Tuning a minibinder against a polymer-forming cytoskeletal protein

The target is the polymer-forming cytoskeletal protein from Halalkalibaculum roseum.

Target sequence: MKTVKNSESYTYLDKDTNFRGTIKTSKLVLEGSMQGDVHASDAIHLKKGSVLRGDIKAKNISFDEGSVYNGKLLVGPSRNGS

Starting minibinder: GGPPKAEIVGDQVVLPVNIESKLPISISLNPDSSKGDIYTFRVLFKAKMSPEEAAREVKRMLRELFEKNGFEVVSFKQKSKRELIMTVRPKPQ

Predicted starting complex, target first:
């Protein structure tokens, strides 16, 4: 296990999870299904068989084989203040 | 109506996506994006198929994601068997 000194939140939703809502996190790993929005400051990883519906923002998005995503993907630099 | 289109919100691009991935793929935005309307992505991928077949499938999927949504793929640069650099820009509309 690696310990990172930066502030880092890690959200894991296992294959039995069916989540509805908004997630704000540094990293998200999704094995189950989710409907809602994800605001990830670092990364989103959609594992095999996962389904995400909704809007997502991330610096990196990883799709494993057989993952499904539908929604709006926000791509661009993070903005400080607006 | 027509298909959904990308939107520009400030210097960020919102892409409507509907994807079921046929292979593991990782997409990250280059934080050193150049000035103007050019966006550069680093794309990593793995597949059981040959590296050449995987690269073709990845390019096809990326063109579908971007060119159907108001972007032009300017170039692909293959850095390795498992890594592409993709540059896109918004189409005028």

Every structure and binding effect described here is computed, not measured.

1. Q: What does p.Asp11Tyr do in a loop of the binder? A: It scores about level with the starting design, which remains the current lead. Asp11 rests against target Pro77 and forms a salt bridge with target Arg79, whereas tyrosine only grazes target Val75 and Gly76. Elsewhere, binder Gln12 and Ser21 lose hydrogen bonds, while binder Leu23 gains contacts with target Phe63 and Gly66. These changes may cancel out.

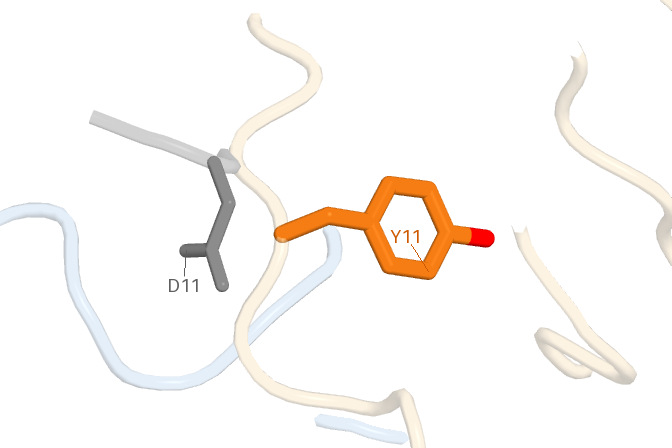
The p.Asp11Tyr site, with the old side chain in gray and the new in orange; target residues, blue in close-ups, are too distant to appear here. Here and below, any dashes link polar atoms that lie close in one sampled model; only those that persist from model to model count as bonds in the text.

2. Q: How does another loop mutation, p.Ile25Asn, fare? A: It comes out far behind in the prediction. Binder Ile25 shares a backbone hydrogen bond with target Phe63, but the variant cannot be placed reliably on the target. Asparagine has the same backbone groups, so the hydrophobic side chain may be what holds this loop in position.

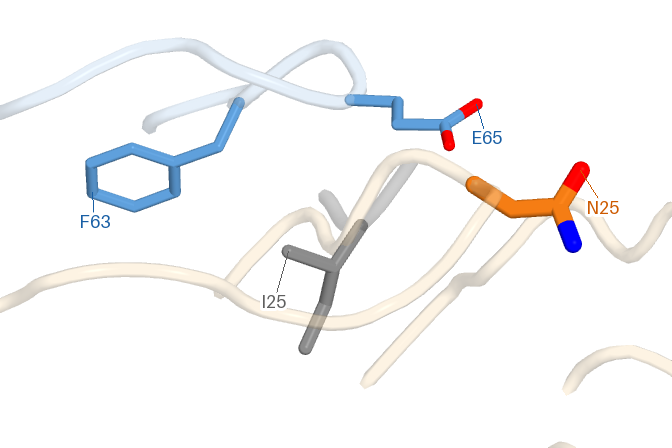
The p.Ile25Asn variant laid onto the earlier pose, beside target Phe63 and Glu65.

3. Q: What happens with p.Phe41Ala, in the binder's fourth strand? A: The mutation is predicted to impair binding. The ring of Phe41 lies against target Val75, and with alanine the model finds no dependable binding arrangement. A methyl group is probably too small to cover that hydrophobic spot.

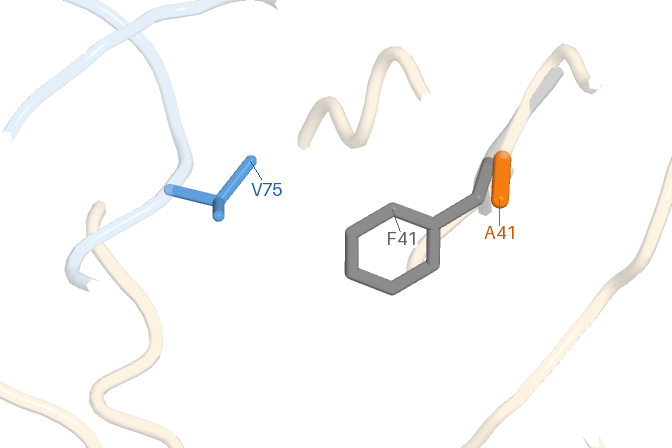
The p.Phe41Ala mutation next to target Val75.

4. Q: How does p.Leu15Val, in the binder's second strand, compare? A: It scores below the current lead. Both residues make a backbone hydrogen bond with target Leu73, so the contacts do not explain the drop. Valine is shorter and branches closer to the backbone, which may fit the space less well.

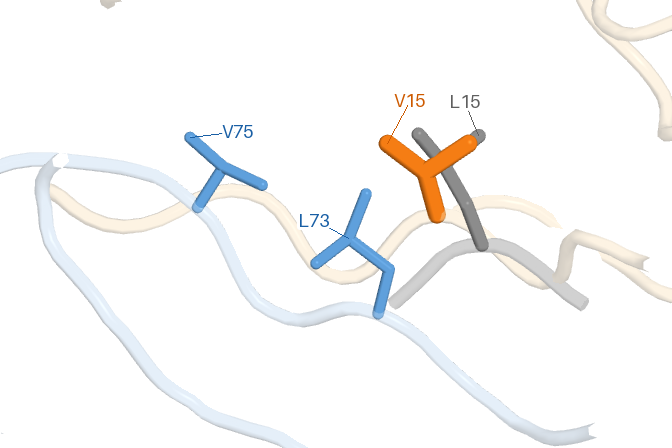
A view of p.Leu15Val with target Leu73 and Val75.

5. Q: What comes of p.Ile27Leu, in the binder's third strand? A: Predicted binding is essentially unchanged, and the mutation is not kept. Leucine preserves the backbone pairing with target Ile61 and adds a hydrogen bond from its backbone to target Asn60. Either hydrophobic isomer seems able to support this main-chain contact.

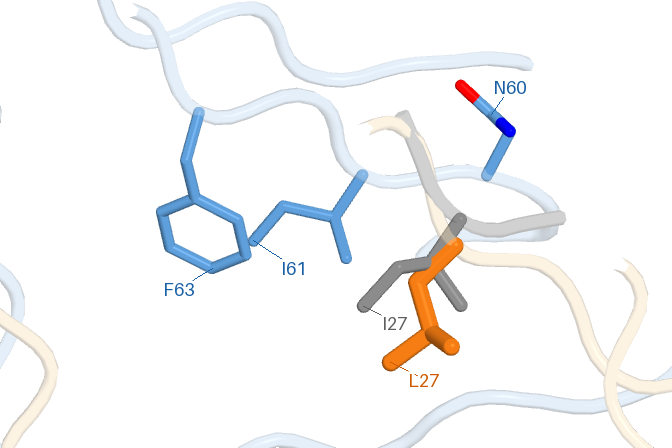
Target Asn60, Ile61 and Phe63 around p.Ile27Leu.

6. Q: What is the effect of p.Leu23His, in a binder loop? A: The modelled interface deteriorates. Leucine lightly brushes target Phe63 and Glu65, while histidine makes equally faint contact with target Glu65 and Gly66. The variant falls behind even though binder Asn18 gains a hydrogen bond to target Asn70 and binder Pro31 meets target Val75. A polar ring may be a poorer neighbor for the target's phenylalanine.

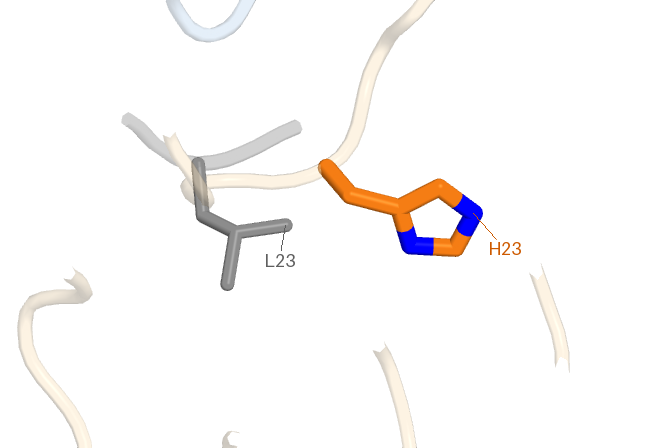
The p.Leu23His site, with the old binder laid onto the new pose and no target residue near enough to draw.

7. Q: What if the binder's fourth strand takes p.Phe41Asn? A: This variant scores far below the current lead. The ring that meets target Val75 is gone, and no convincing complex emerges. Together with the alanine result, this suggests that the position needs a large nonpolar side chain, whether to cover the target or to support the binder's own fold.

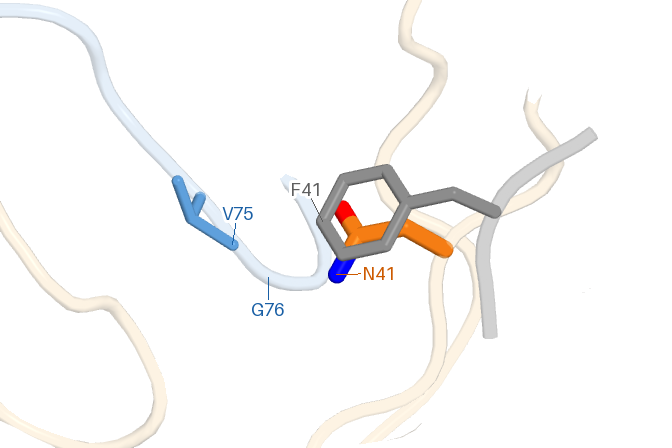
The p.Phe41Asn mutation with target Val75 and Gly76.

8. Q: Where does p.Asp11Phe leave the binder? A: Far behind in the prediction. The loop aspartate contacts target Pro77 and Arg79, while the phenylalanine variant has no trustworthy placement. Losing the salt bridge cannot be the whole reason, since tyrosine loses it too at no clear cost. This site may need some polarity, which tyrosine's hydroxyl provides.

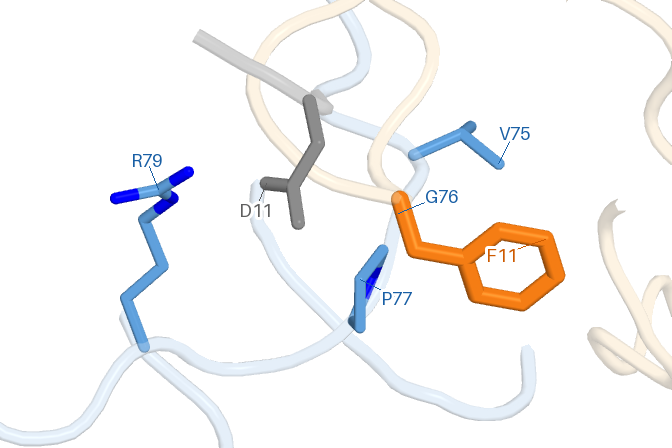
The p.Asp11Phe variant laid onto the earlier pose, near target Val75, Gly76, Pro77 and Arg79.

9. Q: How does the binder respond to p.Ser28Val, in its third strand? A: The variant scores below the current lead. Serine only skims target Lys59 and Asn60, whereas valine sits against target Asn60 and Ser62. Binder Asn30 also gains a hydrogen bond to target Asn60, and binder Pro31 reaches target Val75. These gains do not account for the result, though a nonpolar group may be poorly matched to two polar neighbors.

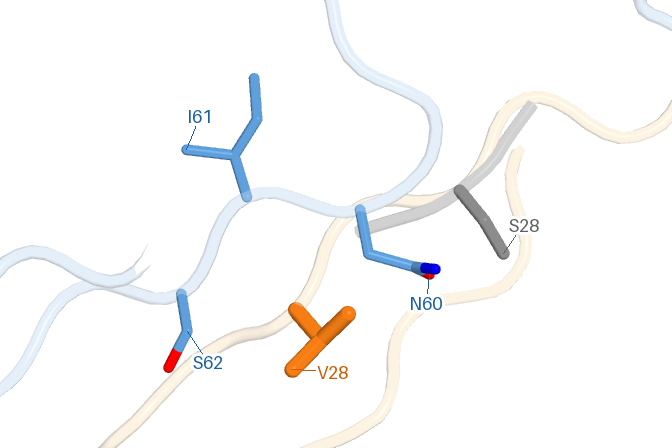
The p.Ser28Val site with target Asn60, Ile61 and Ser62, the old binder overlaid on the new pose.

10. Q: And p.Ser26Phe, on the same binder strand? A: It is predicted to impair binding. Ser26 hydrogen-bonds to target Asn60 and Ser62, and with phenylalanine the binder's position becomes uncertain. A bulky ring with no hydroxyl probably suits this polar patch poorly.

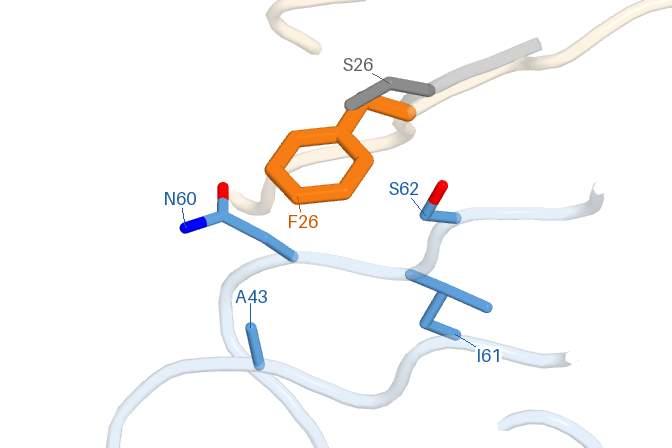
Target Ala43, Asn60, Ile61 and Ser62 around p.Ser26Phe.

11. Q: What does p.Ile19Gln do in the binder's second strand? A: The modelled interface improves greatly, and this variant becomes the current lead. Isoleucine lies against target Phe63 and Tyr69; glutamine gives up that packing but keeps the backbone bond to Tyr69. Binder Gln12 trades its hydrogen bond to target Pro77 for contact with target Lys57 and Val75, and binder Glu20 meets target Gly66. The local contacts do not explain the gain, which may come from this wider resettling.

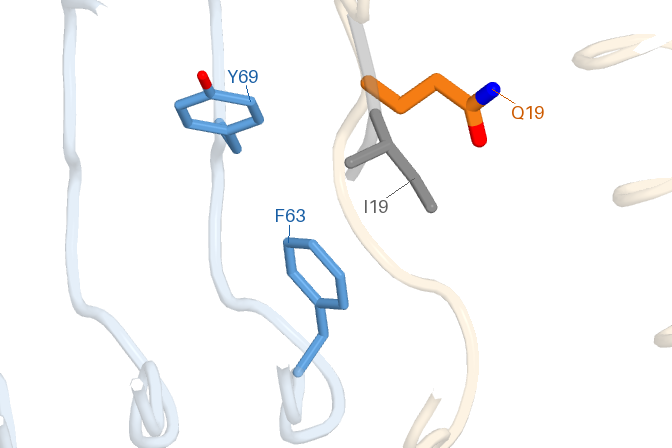
The p.Ile19Gln mutation beside target Phe63 and Tyr69.

12. Q: With binder Gln19 in place, how does p.Leu15Ile fare? A: It scores far below the current lead. Leucine here both nestles against target Leu73 and pairs with its backbone, while isoleucine keeps only the backbone bond. Binder Asp11 also loses its salt bridge to target Arg79, although binder Gln12 and Lys48 pick up contacts. As with valine, branching next to the backbone appears to be a poor fit.

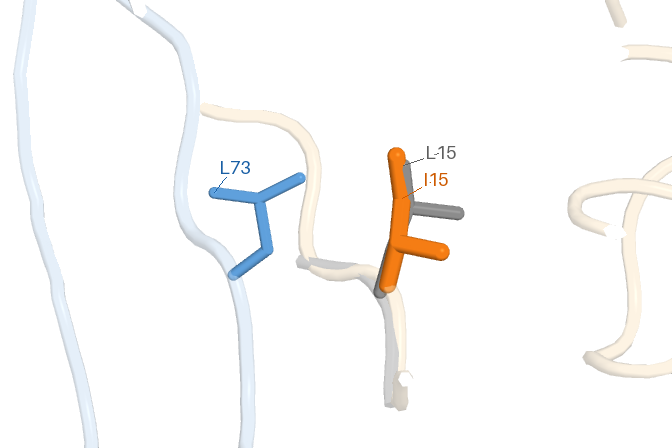
A view of p.Leu15Ile with target Leu73.

13. Q: What about p.Leu15Pro at the same binder position? A: The modelled interface deteriorates sharply. Both contacts with target Leu73 vanish, and the binder moves, leaving proline in glancing contact with target Arg53. Binder Leu29, Tyr39 and Phe66 find new partners, but binder Asp11 and Gln12 lose theirs at several points. Proline has no backbone amide hydrogen to donate, so it probably disrupts the pairing between strands.

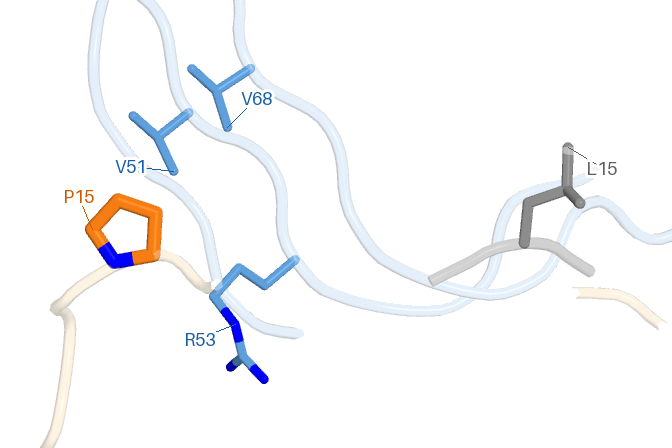
The p.Leu15Pro site with target Val51, Arg53 and Val68, the old binder overlaid on the new pose.

14. Q: One residue along the binder strand, what does p.Pro16Gln do? A: It comes out far ahead in the prediction and joins Gln19 in the current lead. Proline scarcely reaches target Gly71 and Lys72, whereas glutamine settles against that lysine. Binder Val9 and Gln12 gain contact with target Leu74, and Gln12 also reaches target Pro77 while leaving Lys57. Replacing proline restores an amide hydrogen and frees the backbone, which plausibly allows a more regular strand.

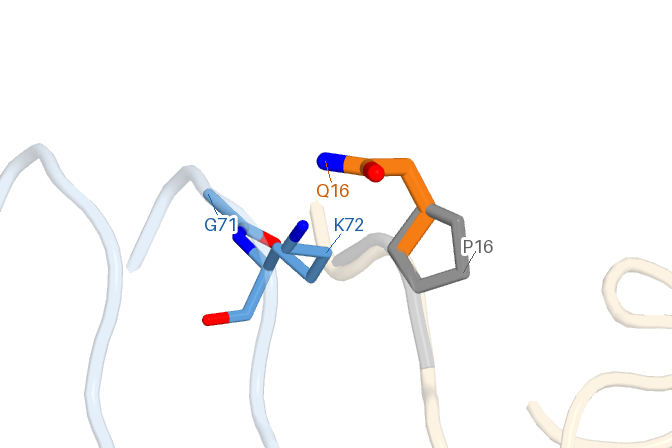
The p.Pro16Gln mutation next to target Gly71 and Lys72.

15. Q: What follows from p.Pro31Trp, in the binder's third strand? A: It is predicted to improve binding and is carried into the current lead. Proline touches only target Pro77, while tryptophan spans target Lys59, Gly76 and Pro77 and hydrogen-bonds through its backbone to target Asn60. Binder Gln19 exchanges its backbone pairing with target Tyr69 for side-chain bonds to the backbones of target Ser67 and Tyr69, plus contact with Val68. Binder Gln16 and Asn18 lose contacts with target Lys72 and Asn70, respectively. The broad ring and freed backbone probably outweigh those losses.

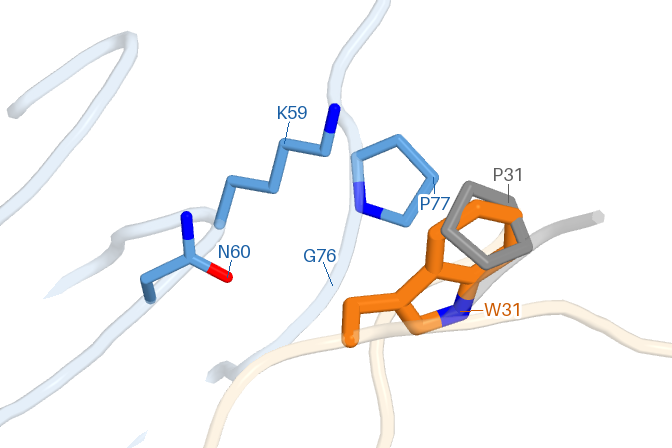
The p.Pro31Trp site with target Lys59, Asn60, Gly76 and Pro77, the old binder overlaid on the new pose.

16. Q: How does p.Val14Glu, in the binder's second strand, turn out? A: It scores on a par with the current lead, so valine stays. Both side chains lie against target Lys72 and Leu74. Glutamate's methylene groups may stand in for valine's packing, but no salt bridge to the lysine appears.

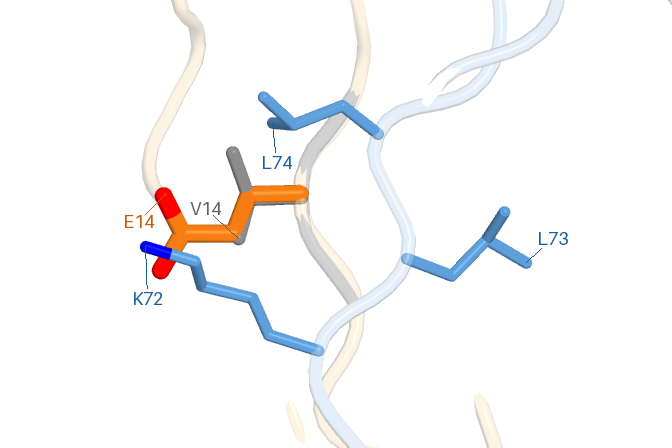
Target Lys72, Leu73 and Leu74 around p.Val14Glu.

17. Q: What does reversing a charge with p.Lys22Glu do in a binder loop? A: The prediction hardly moves, and the current lead keeps lysine. Either residue rests on target Gly66 and Val68. Both partners are uncharged, which may be why the sign of the charge matters little.

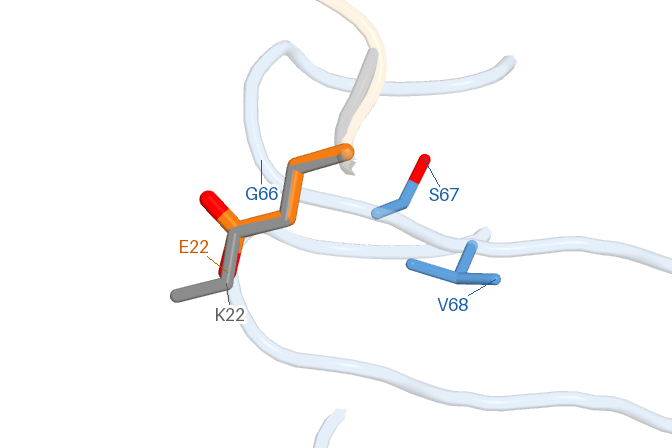
The p.Lys22Glu mutation with target Gly66, Ser67 and Val68.

The best design overall is p.Pro16Gln/p.Ile19Gln/p.Pro31Trp. It comes out far ahead of the starting design in the prediction, and its interface is modelled with confidence.

Final minibinder: GGPPKAEIVGDQVVLQVNQESKLPISISLNWDSSKGDIYTFRVLFKAKMSPEEAAREVKRMLRELFEKNGFEVVSFKQKSKRELIMTVRPKPQ

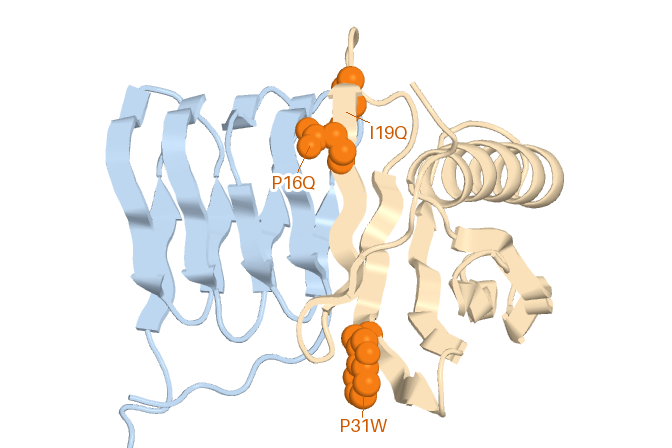
The whole final complex, with the target in pale blue, the binder in pale orange and the side chains of p.Pro16Gln/p.Ile19Gln/p.Pro31Trp as orange spheres.

So what does this target want? The predictions favor a binder that pairs backbone to backbone with two stretches of it. In the final model, binder Val13, Leu15 and Val17 pair with target Val75, Leu73 and Gly71. Binder Ile27 and Leu29 pair with target Phe63 and Ile61, a shift from the starting design, where Ile27 faces Ile61. Between these strands, binder Leu23 bonds to the backbone of target Gly66 and Ser67.

Among binder side chains, the predictions favor leucine at 15, a large hydrophobic residue at 41 against target Val75, and nonpolar loop residues at 23 and 25. They prefer glutamine at 16 and 19, where the amides can bond to the target's backbone, and tryptophan at 31, spread across target Lys59, Gly76 and Pro77. Small, polar serine does better than the hydrophobic replacements tried at 26 and 28. Binder Gln12 also carries contacts from target Leu74 to Pro77, though no variant tests it.

The changes to avoid, according to the models, are proline at binder positions 15, 16 or 31, valine or isoleucine at 15, a small or polar residue at 41, and phenylalanine at 11. Tyrosine at 11, leucine at 27 and glutamate at 14 or 22 are tolerated but bring no clear predicted gain.